Designing a nanobody against a Bradyrhizobium head-closure protein

How do you cover greasy side chains without stranding the charges beside them? That was the problem on the head-closure protein from Bradyrhizobium, where the site mixed valine, isoleucine and proline with glutamate, lysine and serine across strands and loops.

Here is the target: MAINLDVLLQSPIFDFWAVDCTFVPLKSQPSASSYPGRGILNTYSTDVTALDGSLYSDQRTILDIRESEFAVLPMQNDHVIIPVDCNNVPKGEYQIVDAVSDGGGQTMLTIRKYETVI

And here is the starting nanobody: QVQLQESGGGSVQAGGSLRLSCVASGSDEKPDIMDWYRQAPGKQRELVAGILLSRLPHYGDFVKGRFTISRDNAKNTVYLQMDSLKPEDTAVYYCAALLFTDSTTAENYWGHGTQVTVSS

Here is the predicted structure of the unmutated complex.
């Protein structure tokens, strides 16, 4: 069943699908500690056909948040920690690479896995 | 289950330096975040510095520039190098660690605290 993201983000259904995570406000609040939050995780894949006819996947990870749950909105270059593998999103540290508001109280955060230096 | 052990606190004169250490034990997983907090008598506990598993650091406003946080992931140890210490840095310093030890909930673990005293 395809679920409309607007319905999920604006209703009690958000509470059902949202996953707990930890926001690290490296950019939005550089002197503040990390804080708990939540959002709906989705992975979007687009098949891309190369000129030679071969097919490959381009994958994006989106964390959809309700703006009313945040005193200061997460922004680009903040980090988020995903605590467990969920919806094809591996657990770990992610960088927010883009933040786009829908103008109706929801923000879509594009996130990318952040490489851990050993 | 996770235990945090601080060391390196003590007394020092203004302008001096101290290095705090905190070792995390009791889990195979490394803490996602390790922080230092401090609390002076009559004041609220405040963030001094934090460091991610990726070693990205962040600092409280008024301690930035004088303190340096680092971590050794092989030893599960976080360090706080404190230079140019001032009497207002006198506080109990606490190590804290954030781990996800079950599927959905972050667990916060705290050390006992170590006293830092800076004489004028």
């Amino acid at each position: 069943m395809a679920i409309n993201l607007d319905v999920l983000l604006q209703s009690p259904i958000f509470d059902f699908w949202a996953v707990d995570c930890t926001f690290v406000p490296l950019k939005s609040q550089p002197s503040a500690s990390s804080y708990p939050g939540r959002g709906i995780l989705n992975t979007y894949s687009t098949d891309v056909t190369a000129l030679d006819g071969s097919l490959y996947s381009d994958q994006r990870t989106i964390l959809d948040i309700r703006e009313s749950e945040f005193a200061v909105l997460p922004m680009q270059n903040d980090h988020v920690i995903i605590p467990v593998d969920c919806n094809n999103v591996p657990k770990g540290e992610y960088q927010i690479v883009d933040a786009v508001s829908d103008g109706g109280g929801q923000t879509m955060l594009t996130i990318r896995k952040y490489e851990t230096v050993i | 289950q996770v235990q945090l052990q601080e060391s390196g606190g003590g007394s020092v004169q203004a302008g001096g330096s101290l290095r705090l250490s905190c070792v995390a034990s009791g889990s195979d997983e490394k803490p996602d975040i390790m922080d230092w907090y401090r609390q002076a008598p009559g004041k609220q506990r405040e963030l001094v510095a934090g460091i991610l598993l990726s070693r990205l650091p962040h600092y409280g406003d008024f301690v930035k520039g004088r303190f340096t946080i680092s971590r050794d992931n092989a030893k599960n140890t976080v360090y706080l190098q404190m230079d140019s210490l001032k009497p207002e840095d006198t506080a109990v310093y606490y190590c804290a660690a954030l781990l996800f030890t079950d599927s959905t909930t972050a667990e916060n673990y705290w050390g006992h605290g170590t006293q830092v005293t800076v004489s004028s």

Every structure and outcome that follows was computed, and none was measured. Numbering runs sequentially along each chain, without an antibody scheme. Each variant was made from the best design so far, the incumbent, and compared with it. Edits were always in the binder.

1. We begin with S54D and S103G. Ser54, in CDR2, hydrogen-bonded to target Glu93 and rested against Tyr114; Ser103, in CDR3, grazed target Val84. Predicted binding was far worse than the incumbent's, with no reliable pose. Aspartate may have repelled Glu93, though the edits were not separated.

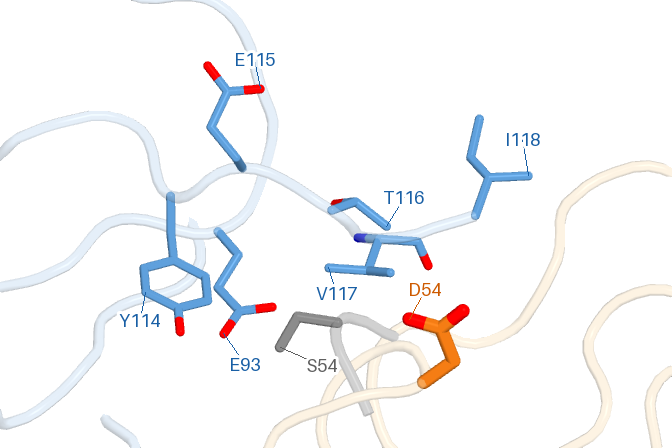
S54D overlaid on the earlier pose near target Glu93 and Tyr114, with the old side chain gray, the new orange and target residues blue. These views use one predicted model apiece and draw its polar contacts as dashes; the text follows the consensus of the predictions, so the two can differ.

2. H58R replaced a CDR2 histidine that lay against target Leu26. Placed in the incumbent, it shifted predicted binding very unfavorably. No dependable pose emerged, so any difficulty fitting the longer, charged arginine into this design remained conjecture.

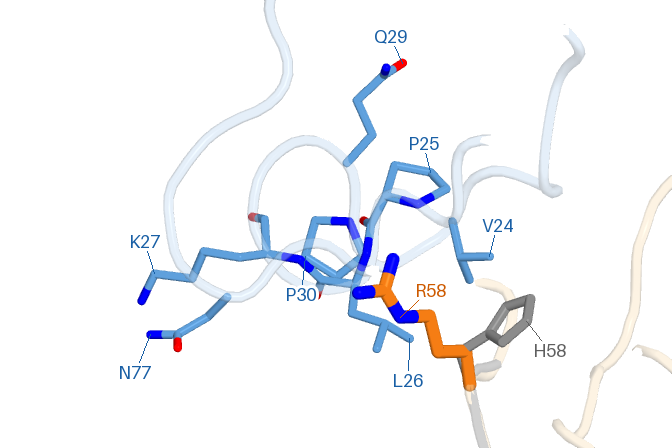
H58R overlaid on the earlier pose near target Val24 and Leu26.

3. L98D changed a CDR3 leucine that leaned on target Thr22. Swapped in, it severely impaired modelled binding and left the pose uncertain. Burying a carboxylate where leucine had been probably cost too much in lost hydration.

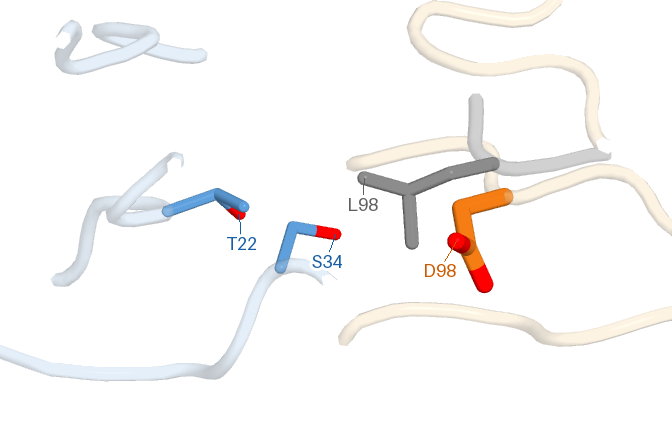
L98D beside target Thr22 and Ser34.

4. L52A came with S103I. Leu52, in CDR2, contacted target Val24 and Glu93, while Ser103 skimmed target Val84. The pair seemed to hurt predicted binding badly. No clear pose resulted; alanine may have left a hollow where leucine had packed.

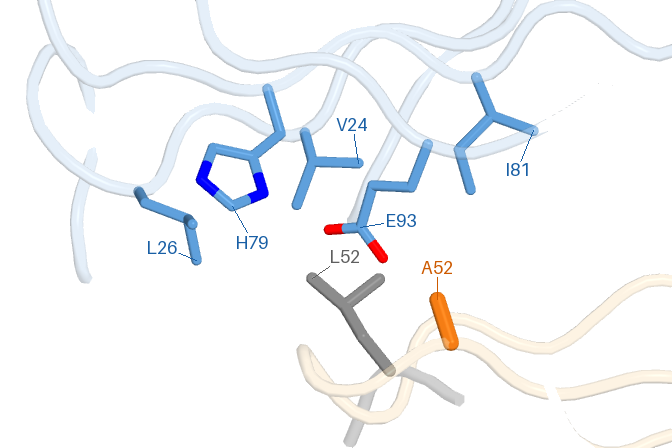
L52A with target Val24, Leu26 and Glu93.

5. Now take S54T and Y59F, both in CDR2. Ser54 hydrogen-bonded to target Glu93, and Tyr59 used its backbone to bond to target Ser31. Modelling suggested a large loss of affinity, without a settled pose. Phenylalanine keeps that backbone, so threonine's extra methyl was a plausible but unproven culprit.

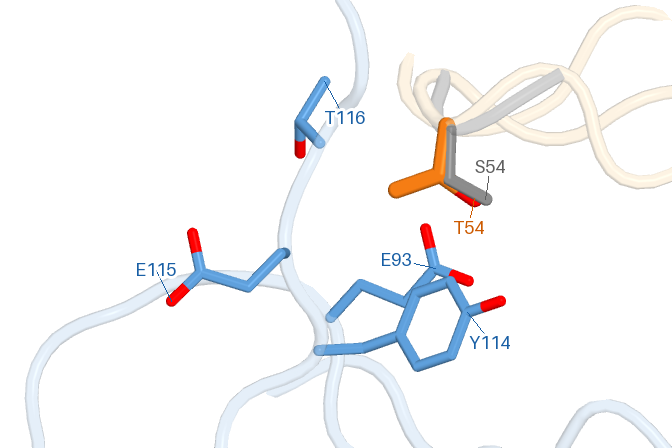
S54T overlaid on the earlier pose near target Glu93 and Tyr114.

6. L53H, S54K and L98R replaced residues touching target Thr116, Glu93 and Thr22, respectively. Computed binding was far below the incumbent's, and the binder could not be placed reliably. Long, charged side chains may have crowded these contacts, despite lysine's possible attraction to Glu93.

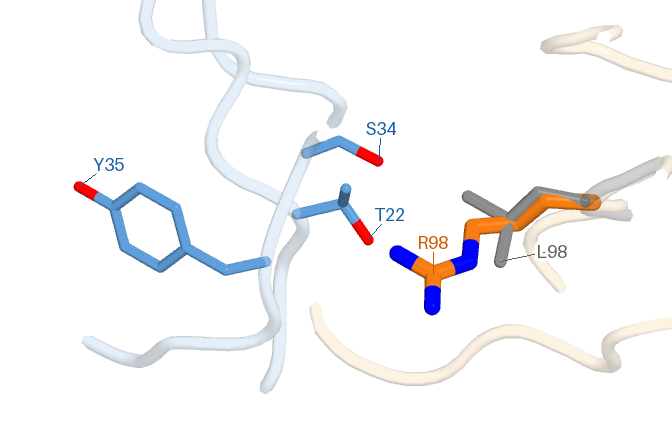
L98R overlaid on the earlier pose near target Thr22, Ser34 and Tyr35.

7. Y59L was paired with F100L. Tyr59 bonded to target Ser31, and Phe100, in CDR3, covered target Thr22, Ile81 and Pro83. Together they shifted predicted binding sharply downward. With no trustworthy pose, neither lost ring could be singled out.

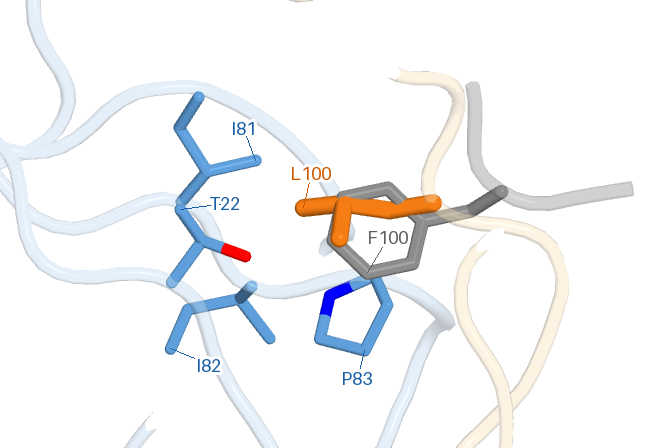
F100L overlaid on the earlier pose near target Thr22, Ile81 and Pro83.

8. F100V and S103R replaced that same phenylalanine and the serine grazing target Val84. The swap boosted predicted binding, and this variant became the incumbent. Val100 kept target Ile81 and Pro83 but let go of Thr22, while Arg103 found no lasting partner. Those contacts did not explain the gain.

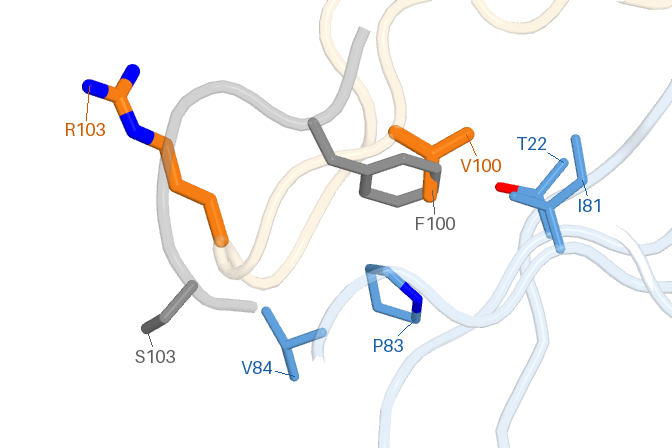
F100V and S103R with target Thr22, Ile81, Pro83 and Val84.

9. D32V changed a CDR1 aspartate lying against target Ile81. It seemed to hurt modelled binding greatly. Valine beside isoleucine sounds chemically sensible, but no credible pose emerged to explain the loss.

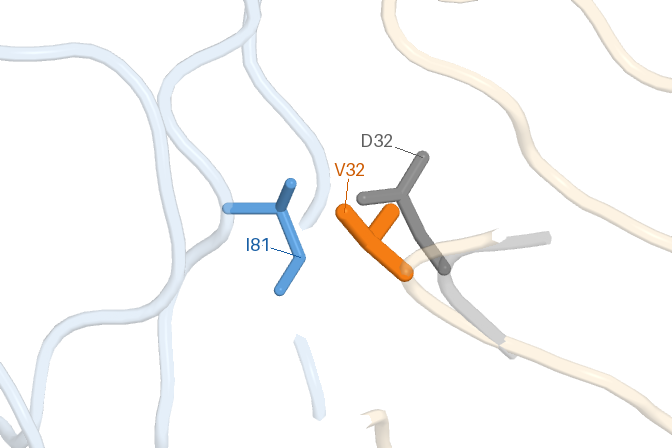
D32V beside target Ile81.

10. Next came L53F, D102Y and T104A. Leu53, in CDR2, brushed target Glu93 and Thr116; in CDR3, Asp102 contacted target Val84 and Thr104 grazed target Asp20. Modelling suggested that the binder lost affinity. Phe53 and Tyr102 met Thr116 and Val84, respectively, and Ala104 had no steady partner. Binder Asp32 lost target Ile81, so the larger rings may have displaced a neighboring loop.

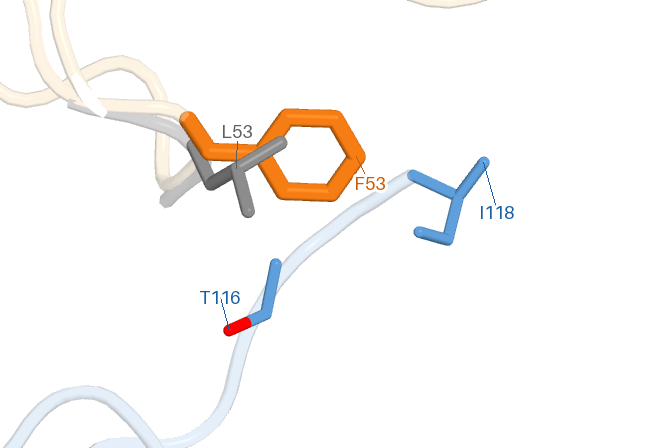
L53F with target Thr116 and Ile118.

11. K30N, L52E and S54I came together. Lys30, in CDR1, had no stable contact, whereas Leu52 and Ser54 both touched target Glu93. Predicted binding was much poorer than the incumbent's, with the pose unresolved. Adding an acid beside Glu93 while removing its hydrogen-bond partner offered a likely explanation.

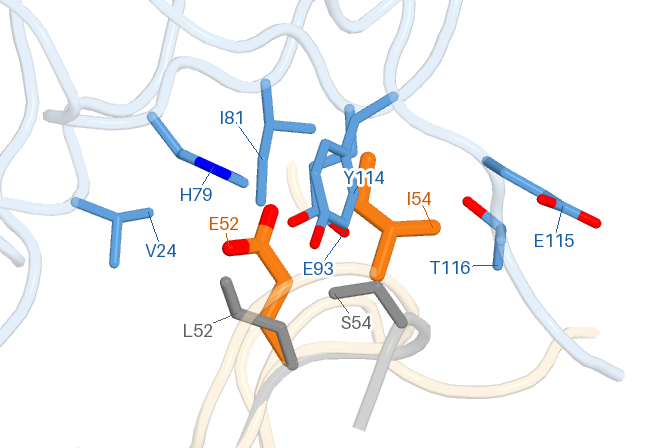
L52E and S54I overlaid on the earlier pose near target Val24, Glu93 and Tyr114.

12. I33V and L56M altered a CDR1 contact with target Ile81 and a CDR2 contact with target Tyr114. In the incumbent, they shifted computed binding very unfavorably, leaving no convincing pose. Both edits preserved hydrophobic character, suggesting that shape mattered at one or both positions.

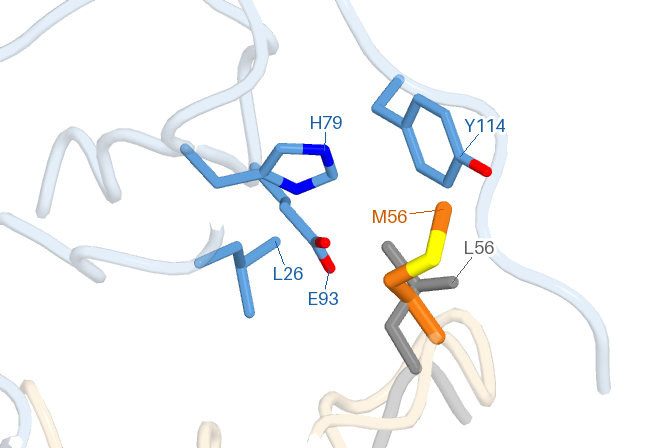
L56M with target Leu26, His79, Glu93 and Tyr114.

13. H58R again replaced the histidine against target Leu26, now alongside binder Val100 and Arg103. The change boosted predicted binding and was carried forward. Arg58 lay across target Val24 and Leu26 and hydrogen-bonded to the backbone of Ala32, apparently using both its hydrocarbon stem and its polar tip. Binder Ile33 and Leu47 lost their contacts with target Ile81 and Ala32, respectively. Recall variant 2: the same edit had the opposite effect, perhaps because the CDR3 edits changed how the binder sat.

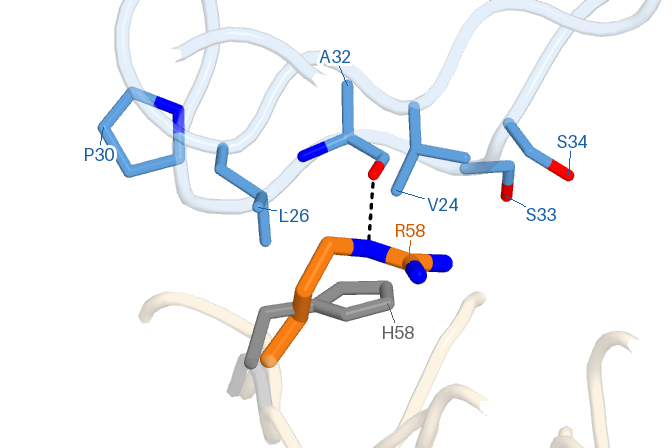
H58R with target Val24, Leu26 and Ala32.

14. Consider D32V, V100F and T104G. Asp32 touched target Ile81, Val100 touched target Ile81 and Pro83, and Thr104 skimmed target Asp20 and Val84. The trio seemed to help predicted binding, giving a new incumbent. Val32 kept Ile81, while Phe100 kept both partners and reached target Lys91 and Gly92. Gly104 brushed Pro83 and Val84, and binder Leu52 gained target Leu26. Valine and phenylalanine may have covered Ile81 jointly, which would fit D32V faring badly without the ring, but no edit was isolated here.

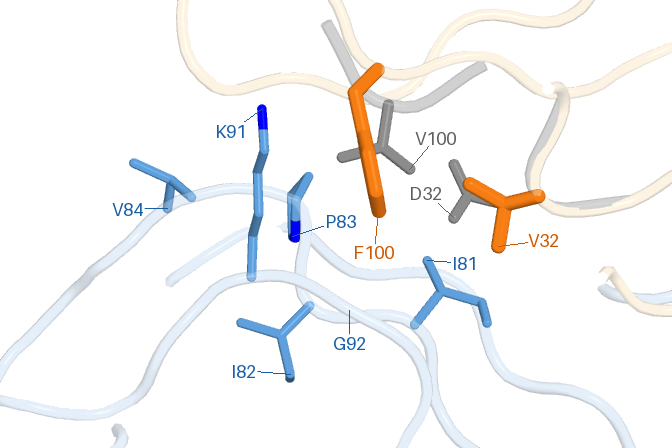
V100F and D32V with target Ile81, Pro83, Lys91 and Gly92.

15. F100Q replaced the ring spanning target Ile81, Pro83, Lys91 and Gly92. Modelling suggested a steep loss of affinity. Gln100 kept Pro83 and hydrogen-bonded to the backbone of target Ile82, but lost the rest. The new bond apparently could not repay the lost nonpolar packing.

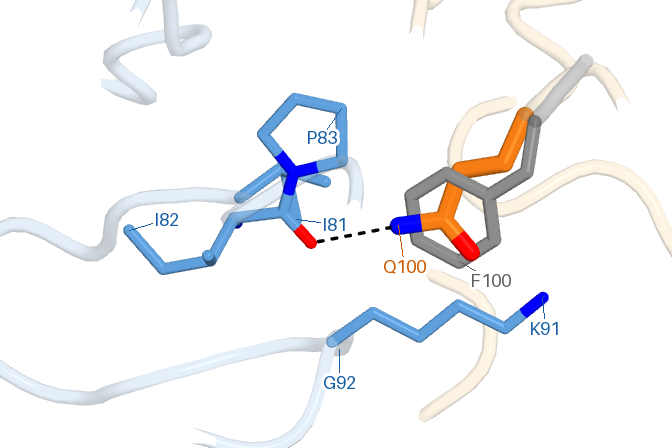
F100Q with target Ile81, Ile82 and Pro83.

16. R58L came with T105M. Arg58 engaged target Val24, Leu26 and Ala32, while Thr105, in CDR3, grazed target Pro83. Expected binding was far worse than the incumbent's, with no secure pose. Leucine lacked arginine's reach and side-chain hydrogen bond, a likely cost, although methionine could have contributed.

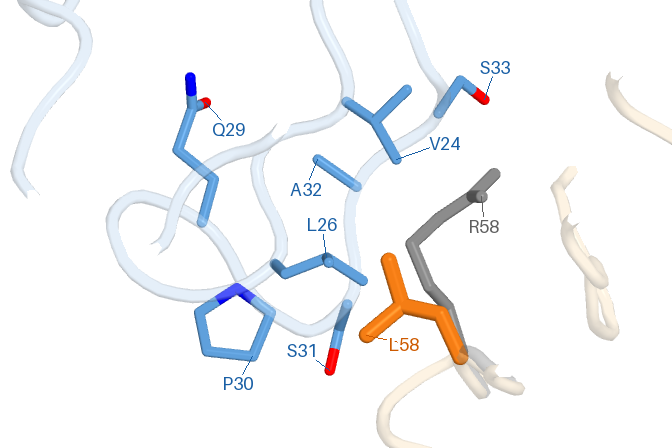
R58L overlaid on the earlier pose near target Val24, Leu26 and Ala32.

17. V32L, L53E and G104N changed residues that touched target Ile81, Thr116 and, lightly, Pro83 and Val84. They shifted predicted binding far downward. Leu32 kept Ile81 and Asn104 settled against Val84, but Glu53 only brushed target Glu93 and Thr116. Binder Phe100 lost target Ile81 and Gly92. Crowding of that ring or repulsion between the glutamates could have been responsible.

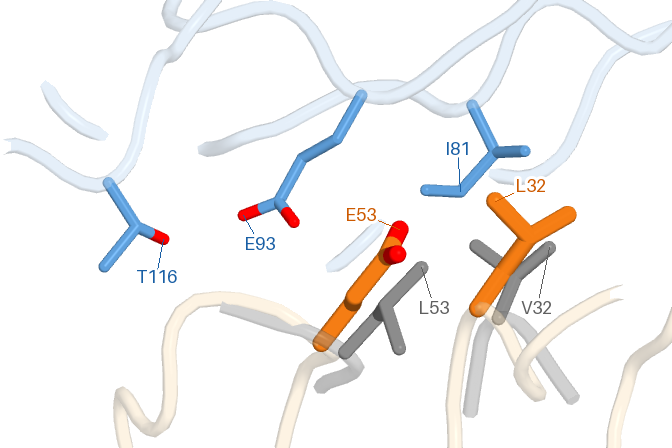
L53E and V32L with target Ile81, Glu93 and Thr116.

18. L53I, S54Y and T105Y replaced the leucine on target Thr116, the serine bonded to target Glu93 and the threonine near target Pro83. The swap greatly impaired computed binding, and the pose was indeterminate. Tyrosine may have been too bulky for serine's place, though the other edits clouded that reading.

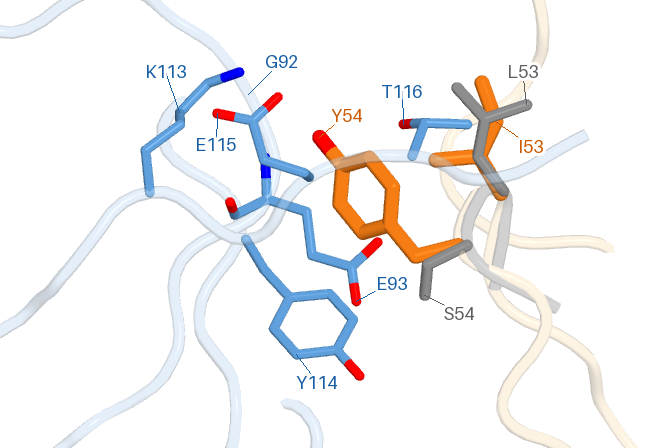
S54Y and L53I overlaid on the earlier pose near target Glu93, Tyr114 and Thr116.

The overall best was variant 14, predicted to bind far better than the start, with a confidently modelled interface. It carried D32V, H58R, S103R and T104G, with Phe100 restored.

Here is its sequence: QVQLQESGGGSVQAGGSLRLSCVASGSDEKPVIMDWYRQAPGKQRELVAGILLSRLPRYGDFVKGRFTISRDNAKNTVYLQMDSLKPEDTAVYYCAALLFTDRGTAENYWGHGTQVTVSS

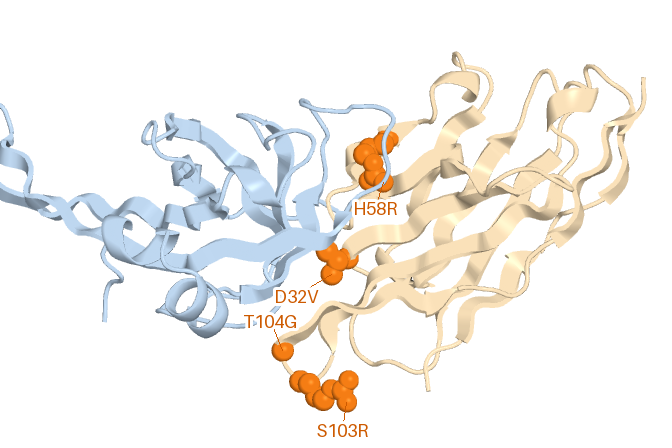
The final complex, with the target pale blue, the binder pale orange and side chains differing from the start as orange spheres.

So what did this target want? The predictions favored nonpolar cover over target Ile81 and Pro83, supplied by binder Val32 and Phe100, with Leu98 against target Thr22. In CDR2, they favored leucines at 52, 53 and 56 against target Val24, Thr116 and Tyr114, respectively, and a small hydrogen-bond donor, Ser54, facing target Glu93, although those positions were only edited in combinations. At 58, they favored arginine, which could pack against target Val24 and Leu26 while reaching the Ala32 backbone. Binder Glu29 added a salt bridge to target Lys91, and binder Tyr59 and Asp61 bonded to target Ser31.

The predictions argued against acids near target Glu93, bulk at binder position 54, charge at 98 and glutamine at 100. They also favored Val32 and Arg58 only in certain company, so an edit is worth revisiting once the rest of the binder has changed.